The site on flavin reductase from Hyphomicrobiales posed a mixed chemical problem. A binder had to accommodate acidic and basic side chains, aromatic rings and polar backbone on a single surface, and compensate for the water it displaced from them. Variants of a 69-residue minibinder were compared in rounds, each testing one mutation on the template, the best design so far. Every structure and effect described here was computed, and none was measured.

Target sequence: MTTAITMARPDNTNKSLASHEFREAMSRLGAAVHLLATDGAAGKNGATVSSVCSVSDDPATLLVCLNRTARVNQMVKTNGVFSINTLLHDHTEISNIFAGQGDLAMEDRFAKADWSLLATGSPILNSARVSFDCHIKEVSEVGTHSVIFGEVVAARLGEFAPALIYLDRNYHSV

Starting binder sequence: SYSDEELDILNAELAVELVEIIKESKREGMSFVDIRQLIRSIAERYGLMDAYYAAEDVLDEAFQGVQFM

A model of the two together, with the target as the first chain:
Amino acid sequence: MTTAITMARPDNTNKSLASHEFREAMSRLGAAVHLLATDGAAGKNGATVSSVCSVSDDPATLLVCLNRTARVNQMVKTNGVFSINTLLHDHTEISNIFAGQGDLAMEDRFAKADWSLLATGSPILNSARVSFDCHIKEVSEVGTHSVIFGEVVAARLGEFAPALIYLDRNYHSV
Amino acid sequence: SYSDEELDILNAELAVELVEIIKESKREGMSFVDIRQLIRSIAERYGLMDAYYAAEDVLDEAFQGVQFM
Repeated sequence: MTTAITMARPDNTNKSLASHEFREAMSRLGAAVHLLATDGAAGKNGATVSSVCSVSDDPATLLVCLNRTARVNQMVKTNGVFSINTLLHDHTEISNIFAGQGDLAMEDRFAKADWSLLATGSPILNSARVSFDCHIKEVSEVGTHSVIFGEVVAARLGEFAPALIYLDRNYHSV
Repeated sequence: SYSDEELDILNAELAVELVEIIKESKREGMSFVDIRQLIRSIAERYGLMDAYYAAEDVLDEAFQGVQFM
């Protein structure tokens, strides 16, 4: 075991970490990788995310955090619905595409996979490890991101196989 | 050994080069994850990590604020 490194502000004032220090620390957390998808009045859009957390089991609620500068942020809010599609270990290609690899137009990104519908009109990834279909319940604006709470109105369990994890700035199969 | 001012200049110069690498790599179809690792490894090799942190902001903007940390 190597010596631990502590990050803190030198003036001891309980100020927030510098952004790059926080990003370094968060890279150690590890998180499942998902595709978020939405369709509705603002149109179809999607993005790769790792910021999903369960919130409540009654009512069934999850959250996702979206950067306020991303186009998908406003489109999800306008549509009022979204899906969360958890990825399998062998989904790195689609993960990278929905993270902007190749600069594909959104229509072309969606064309790389097969999608269906459940309840909200949000696209559901047929090959997902699990999909959650959500109505937006609440939005909280926190600094650079929106915390978007979704009430889960439908779900689909997919293949039982290893998950795609983003950890130490790399993809891992767990 | 380099002074703090000399290190600041070297980091600024490398940051400019890393930004050009981001643009070229994205144009050639590299993924966000791979570009991030490439520019980080370059900065580590030179011992100029402030250049990486500056370039990281440009990478995030180029990929519309992707949520990977």

## Round 1: Ser31 to Leu

Ser31 to Leu was predicted to be very harmful. The serine, in a binder loop, lay against target Asn96 and Gln101, whereas the leucine variant could not be placed reliably. A larger, nonpolar side chain may have fitted poorly against these amides.

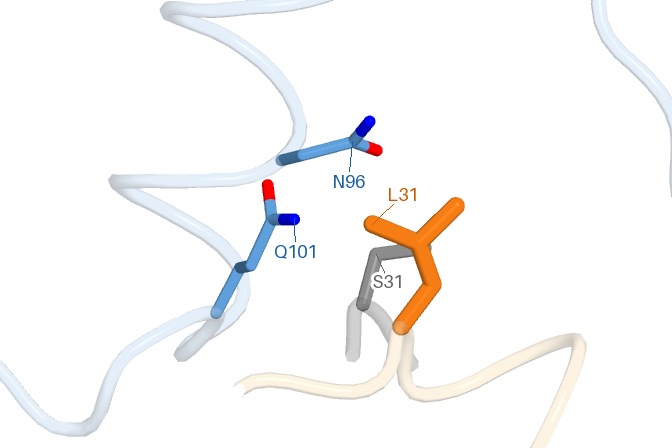
Ser31 to Leu, with the old side chain in gray, the new one in orange and target Asn96 and Gln101 in blue. The close-ups each come from a single predicted structure, whose polar contacts are dashed; the text counts only contacts that most of the models share.

## Round 2: Phe32 to Gly

Changing Phe32 to Gly, in the binder's second helix, was predicted to be harmful. The ring had only grazed target Ala99, yet no dependable complex was obtained without it. Glycine may have destabilized the helix or the binder's own packing.

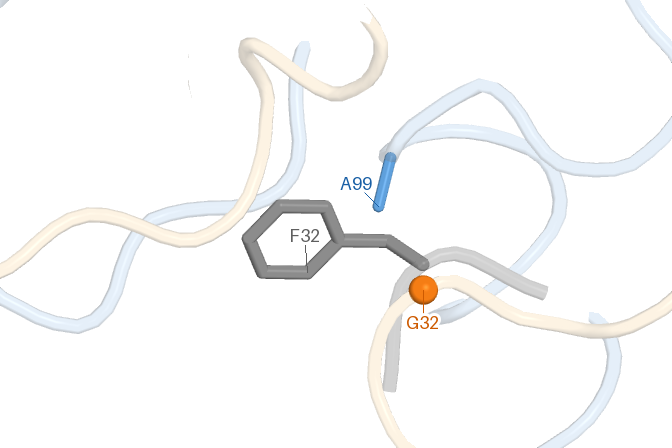
Phe32 to Gly, beside target Ala99.

## Round 3: Gln67 to Arg

Gln67 to Arg, in the binder's C-terminal tail, was predicted to be harmless but brought no gain. The glutamine rested on target Leu66, while the arginine met target His145 and made a backbone hydrogen bond to target Ser50. The exchange appeared even, and the template kept glutamine.

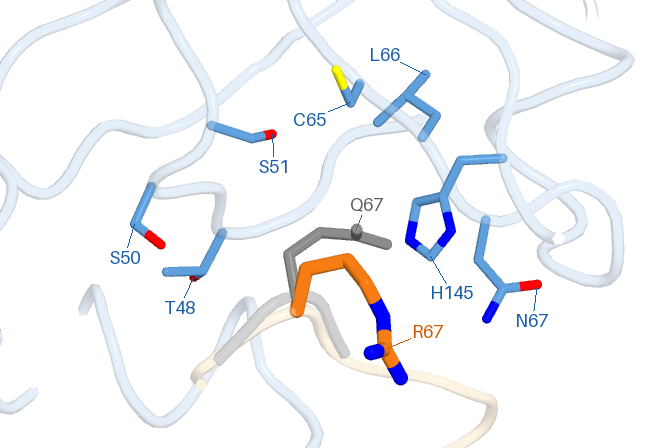
Gln67 to Arg, with target Ser50, Leu66 and His145.

## Round 4: Arg36 to Asn

In the second helix, Arg36 to Asn was predicted to be very helpful. The arginine had hydrogen-bonded to target Tyr166, but it also held a positive charge close to target Arg23 and Arg169. The neutral asparagine scarcely reached Tyr166 and Arg169, so relief of repulsion probably outweighed the lost bond.

Binder Tyr52 gained a hydrogen bond to target Arg169, and binder Arg40 settled against that same residue. Binder Gln37 exchanged its bond to target Asn170 for one to the backbone of target Asp168, while binder Met69 left target Phe22 and Met26. This variant became the template.

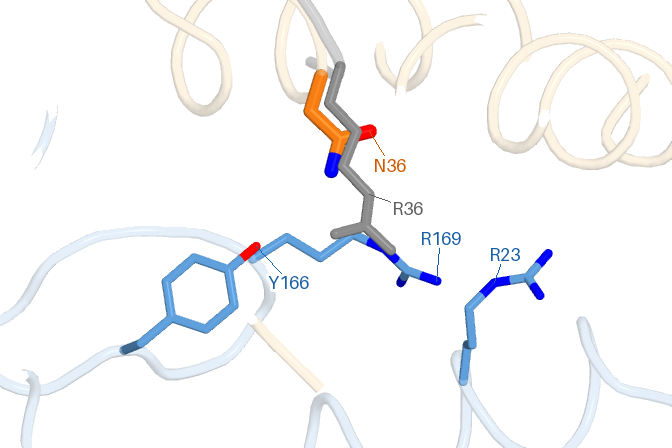
Arg36 to Asn, among target Arg23, Tyr166 and Arg169.

## Round 5: Tyr53 to Glu

A harmful effect was predicted for Tyr53 to Glu, in the third helix. The tyrosine had leaned on target His20 and hydrogen-bonded to target Glu24. Glutamate touched and bonded to His20 but lost the link to Glu24, whose like charge may have repelled it.

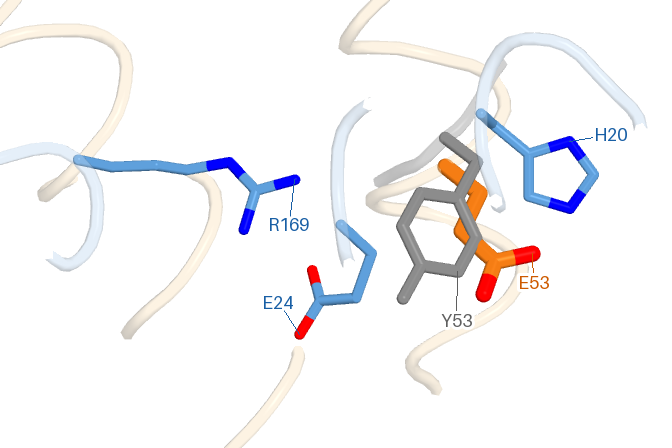
Tyr53 to Glu, with target His20, Glu24 and Arg169.

## Round 6: Phe63 to Trp

Enlarging Phe63 to Trp in the tail was predicted to be harmful. Both rings lay on target Gly100. Tryptophan added a hydrogen bond to the backbone of target Ala99, and binder Asp60 gained a salt bridge with target Arg23, so the contacts did not explain the decline.

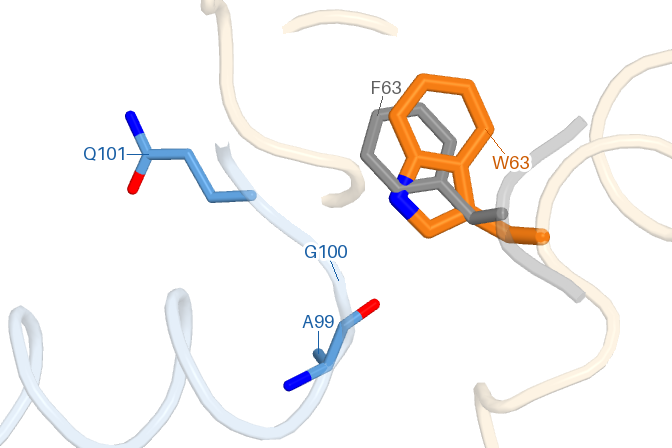
Phe63 to Trp, near target Ala99, Gly100 and Gln101.

## Round 7: Gly65 to Asp

Gly65 to Asp was predicted to be harmless, leaving the design about level with the template. This tail glycine had only brushed target Ala70, whereas aspartate formed a salt bridge with target Arg109. Binder Gln67 also gained a backbone bond with target Thr48, and binder Val33 reached target Asn170. The cost of desolvating a carboxylate may have offset these gains, and the template was unchanged.

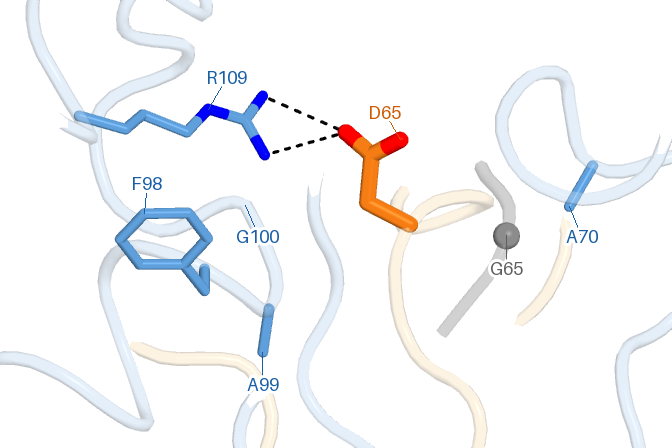
Gly65 to Asp, with target Ala70, Ala99 and Arg109.

## Round 8: Ser31 to Tyr

Ser31 to Tyr was predicted to be severely harmful. Where serine had fitted against target Asn96 and Gln101, tyrosine left the binding arrangement uncertain. Retaining a hydroxyl was not enough, which suggested that size was the difficulty.

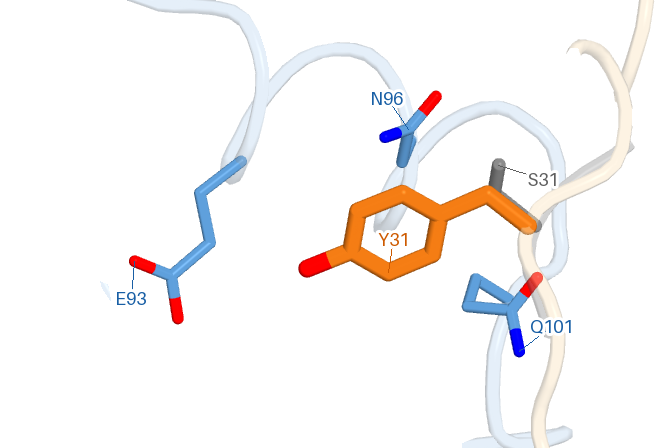
Ser31 to Tyr, beside target Glu93, Asn96 and Gln101.

## Round 9: Phe68 to Leu

The tail mutation Phe68 to Leu was predicted to be essentially neutral and was not retained. Phenylalanine touched target Val33, Thr48, Ser50, Tyr166 and Tyr171, of which leucine kept only Thr48 and Tyr166. New backbone bonds from binder Gln67 to target Thr48 and Ser50 may have compensated. Binder Met69 meanwhile moved from target His145 to Phe22.

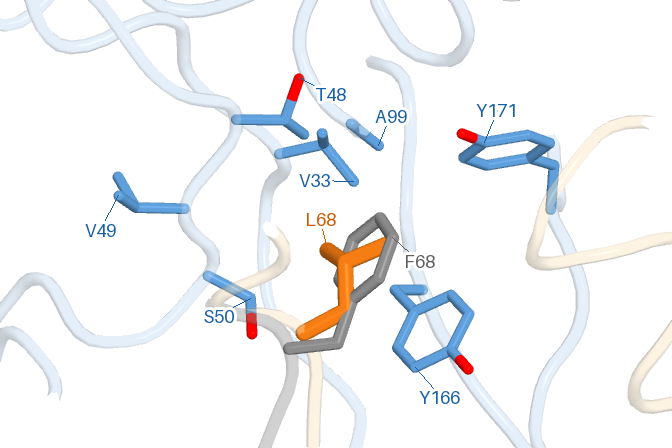
Phe68 to Leu, among target Val33, Thr48, Ser50, Tyr166 and Tyr171.

## Round 10: Val66 to Ala

Trimming Val66 to Ala was predicted to be helpful. Valine had made only marginal contact with target Ala99, but alanine sat against it. Backbone hydrogen bonds formed on either side, from binder Gly65 to target Thr48 and from binder Gln67 to target Thr48 and Ser50. Removing the branched side chain probably let the tail lie closer along the target's strand. Ala66 joined Asn36 in the template.

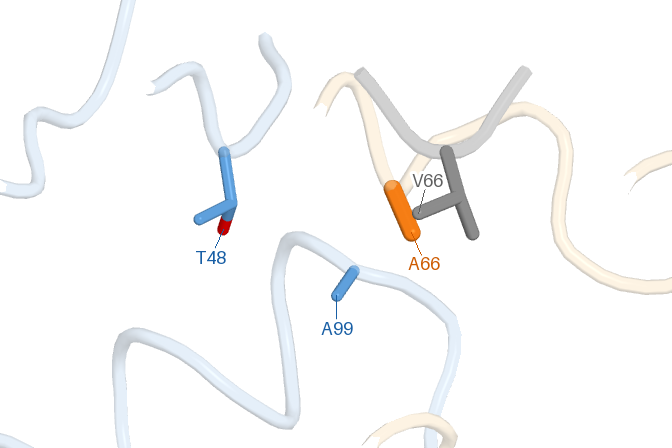
Val66 to Ala, with target Thr48 and Ala99.

## Round 11: Met69 to Trp

At the binder's C-terminus, Met69 to Trp was predicted to be harmful. Methionine had touched target His145 and made a backbone bond to target Ser50. Tryptophan kept His145 and added target Phe22 and Met26, but the Ser50 bond disappeared, as did that between binder Gly65 and target Thr48. The bulky ring may have displaced the tail.

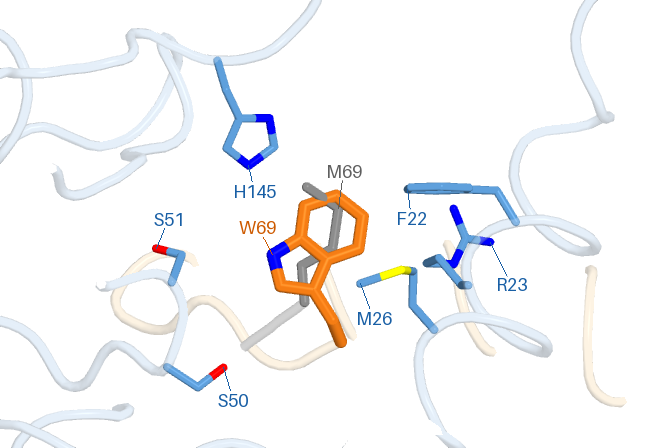
Met69 to Trp, near target Phe22, Met26, Ser50 and His145.

## Round 12: Gly65 to Asp

On the template containing Ala66, Gly65 to Asp was predicted to be helpful. Aspartate preserved the glycine's backbone bond with target Thr48, packed against target Ala47 and Ala99, and formed a salt bridge with target Arg109. Only position 66 distinguished this variant from that of round 7, so alanine had plausibly positioned the tail where the charge could pay off. Asp65 was carried forward.

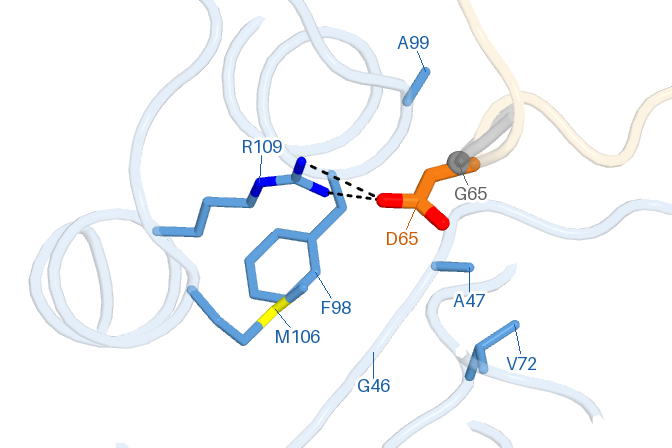
Gly65 to Asp, among target Ala47, Ala99 and Arg109.

## Round 13: Ser31 to Ile

A strongly harmful effect was predicted for Ser31 to Ile. The serine's contacts with target Asn96 and Gln101 gave way to a complex too uncertain to interpret. Branching near the backbone presumably crowded this loop.

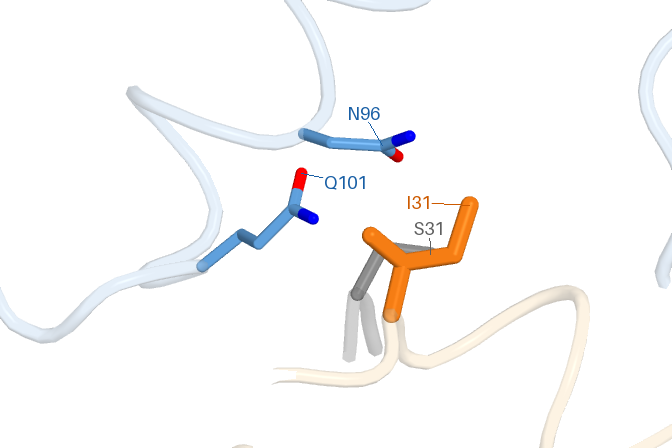
Ser31 to Ile, beside target Asn96 and Gln101.

## Round 14: Lys26 to Tyr

Lys26 to Tyr, in the first helix, was predicted to be harmful. The lysine's salt bridge with target Asp103 was replaced by a hydrogen bond and packing, and binder Gln37 no longer rested on target Asn170. A neutral hydroxyl seemed a poorer partner for the carboxylate than a positive charge.

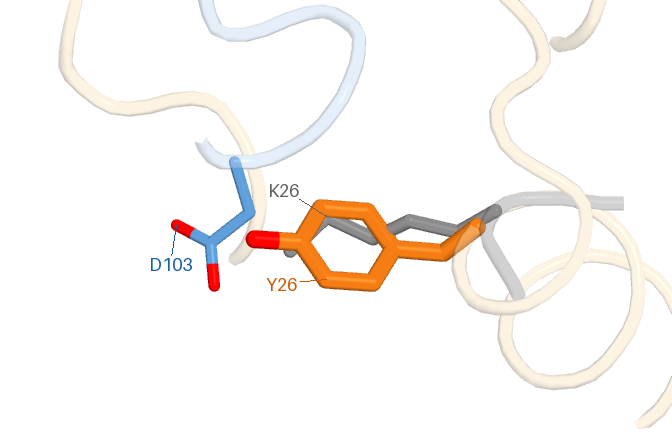
Lys26 to Tyr, with target Asp103.

## Round 15: Asp65 to Lys

The charge reversal Asp65 to Lys was predicted to be harmful. Lysine touched only target Asn67, giving up the aspartate's packing, backbone bond and salt bridge. Binder Gln67 also lost its backbone bonds with target Thr48 and Ser50. Repulsion from target Arg109 probably pushed the tail out of register.

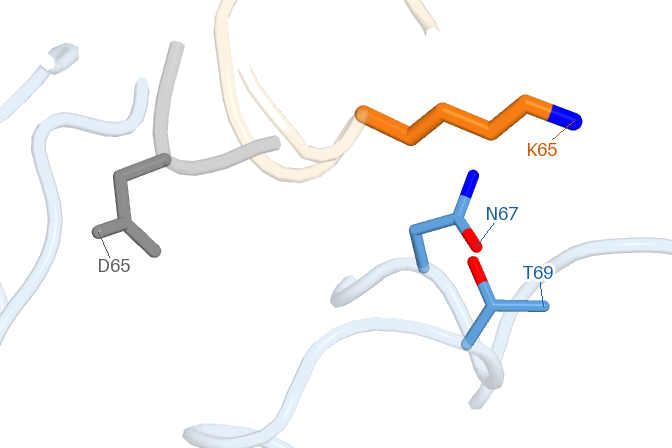
Asp65 to Lys, with the old binder laid onto the new pose beside target Asn67 and Thr69.

## Round 16: Ser31 to Leu

Tested on the current template, Ser31 to Leu was again predicted to be very harmful. Serine still lay against target Asn96 and Gln101, and leucine yielded no trustworthy placement. The mutations elsewhere had apparently made no room here.

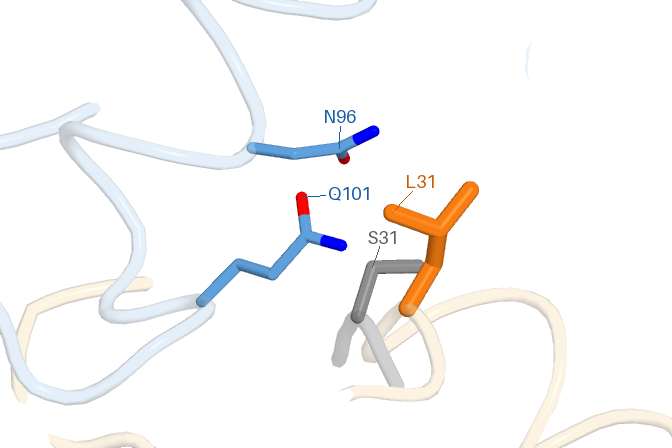
Ser31 to Leu, with target Asn96 and Gln101.

## The resulting design and its interface

The best design combined Arg36 to Asn, Val66 to Ala and Gly65 to Asp. It was predicted to be far better than the start, and its interface was modelled with confidence.

Final binder sequence: SYSDEELDILNAELAVELVEIIKESKREGMSFVDINQLIRSIAERYGLMDAYYAAEDVLDEAFQDAQFM

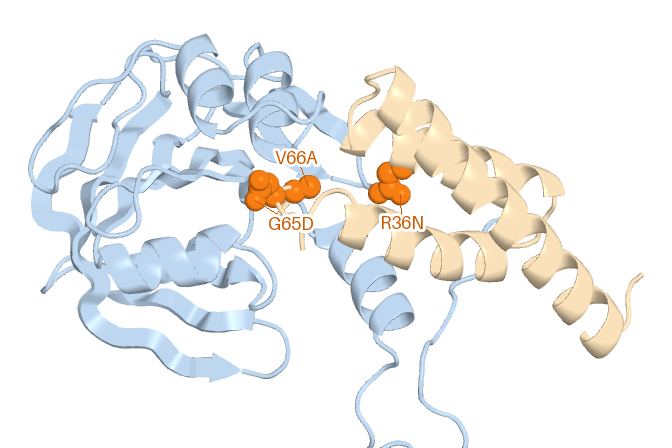
The whole final complex, with the target in pale blue, the binder in pale orange and the side chains that differ from the start as orange spheres.

The predictions favored a binder that matched the target's charges: lysine at position 26 for target Asp103, aspartate at 65 for target Arg109, and neutral asparagine at 36 near target Arg23 and Arg169. Binder Arg40, Glu56 and Asp57 supplied further salt bridges, although none was varied. The predictions also favored a tail paired through its backbone with target Thr48 and Ser50, with a small alanine at 66.

Elsewhere in the binder, Tyr53 suited target His20 and Glu24, Phe63 suited target Gly100, and position 68 accepted either phenylalanine or leucine. The changes to avoid were glycine at 32, tryptophan at 63 or 69, tyrosine at 26, glutamate at 53 and positive charge at 36 or 65. Above all, the predictions favored keeping the small serine at 31, where every larger residue tried was very harmful.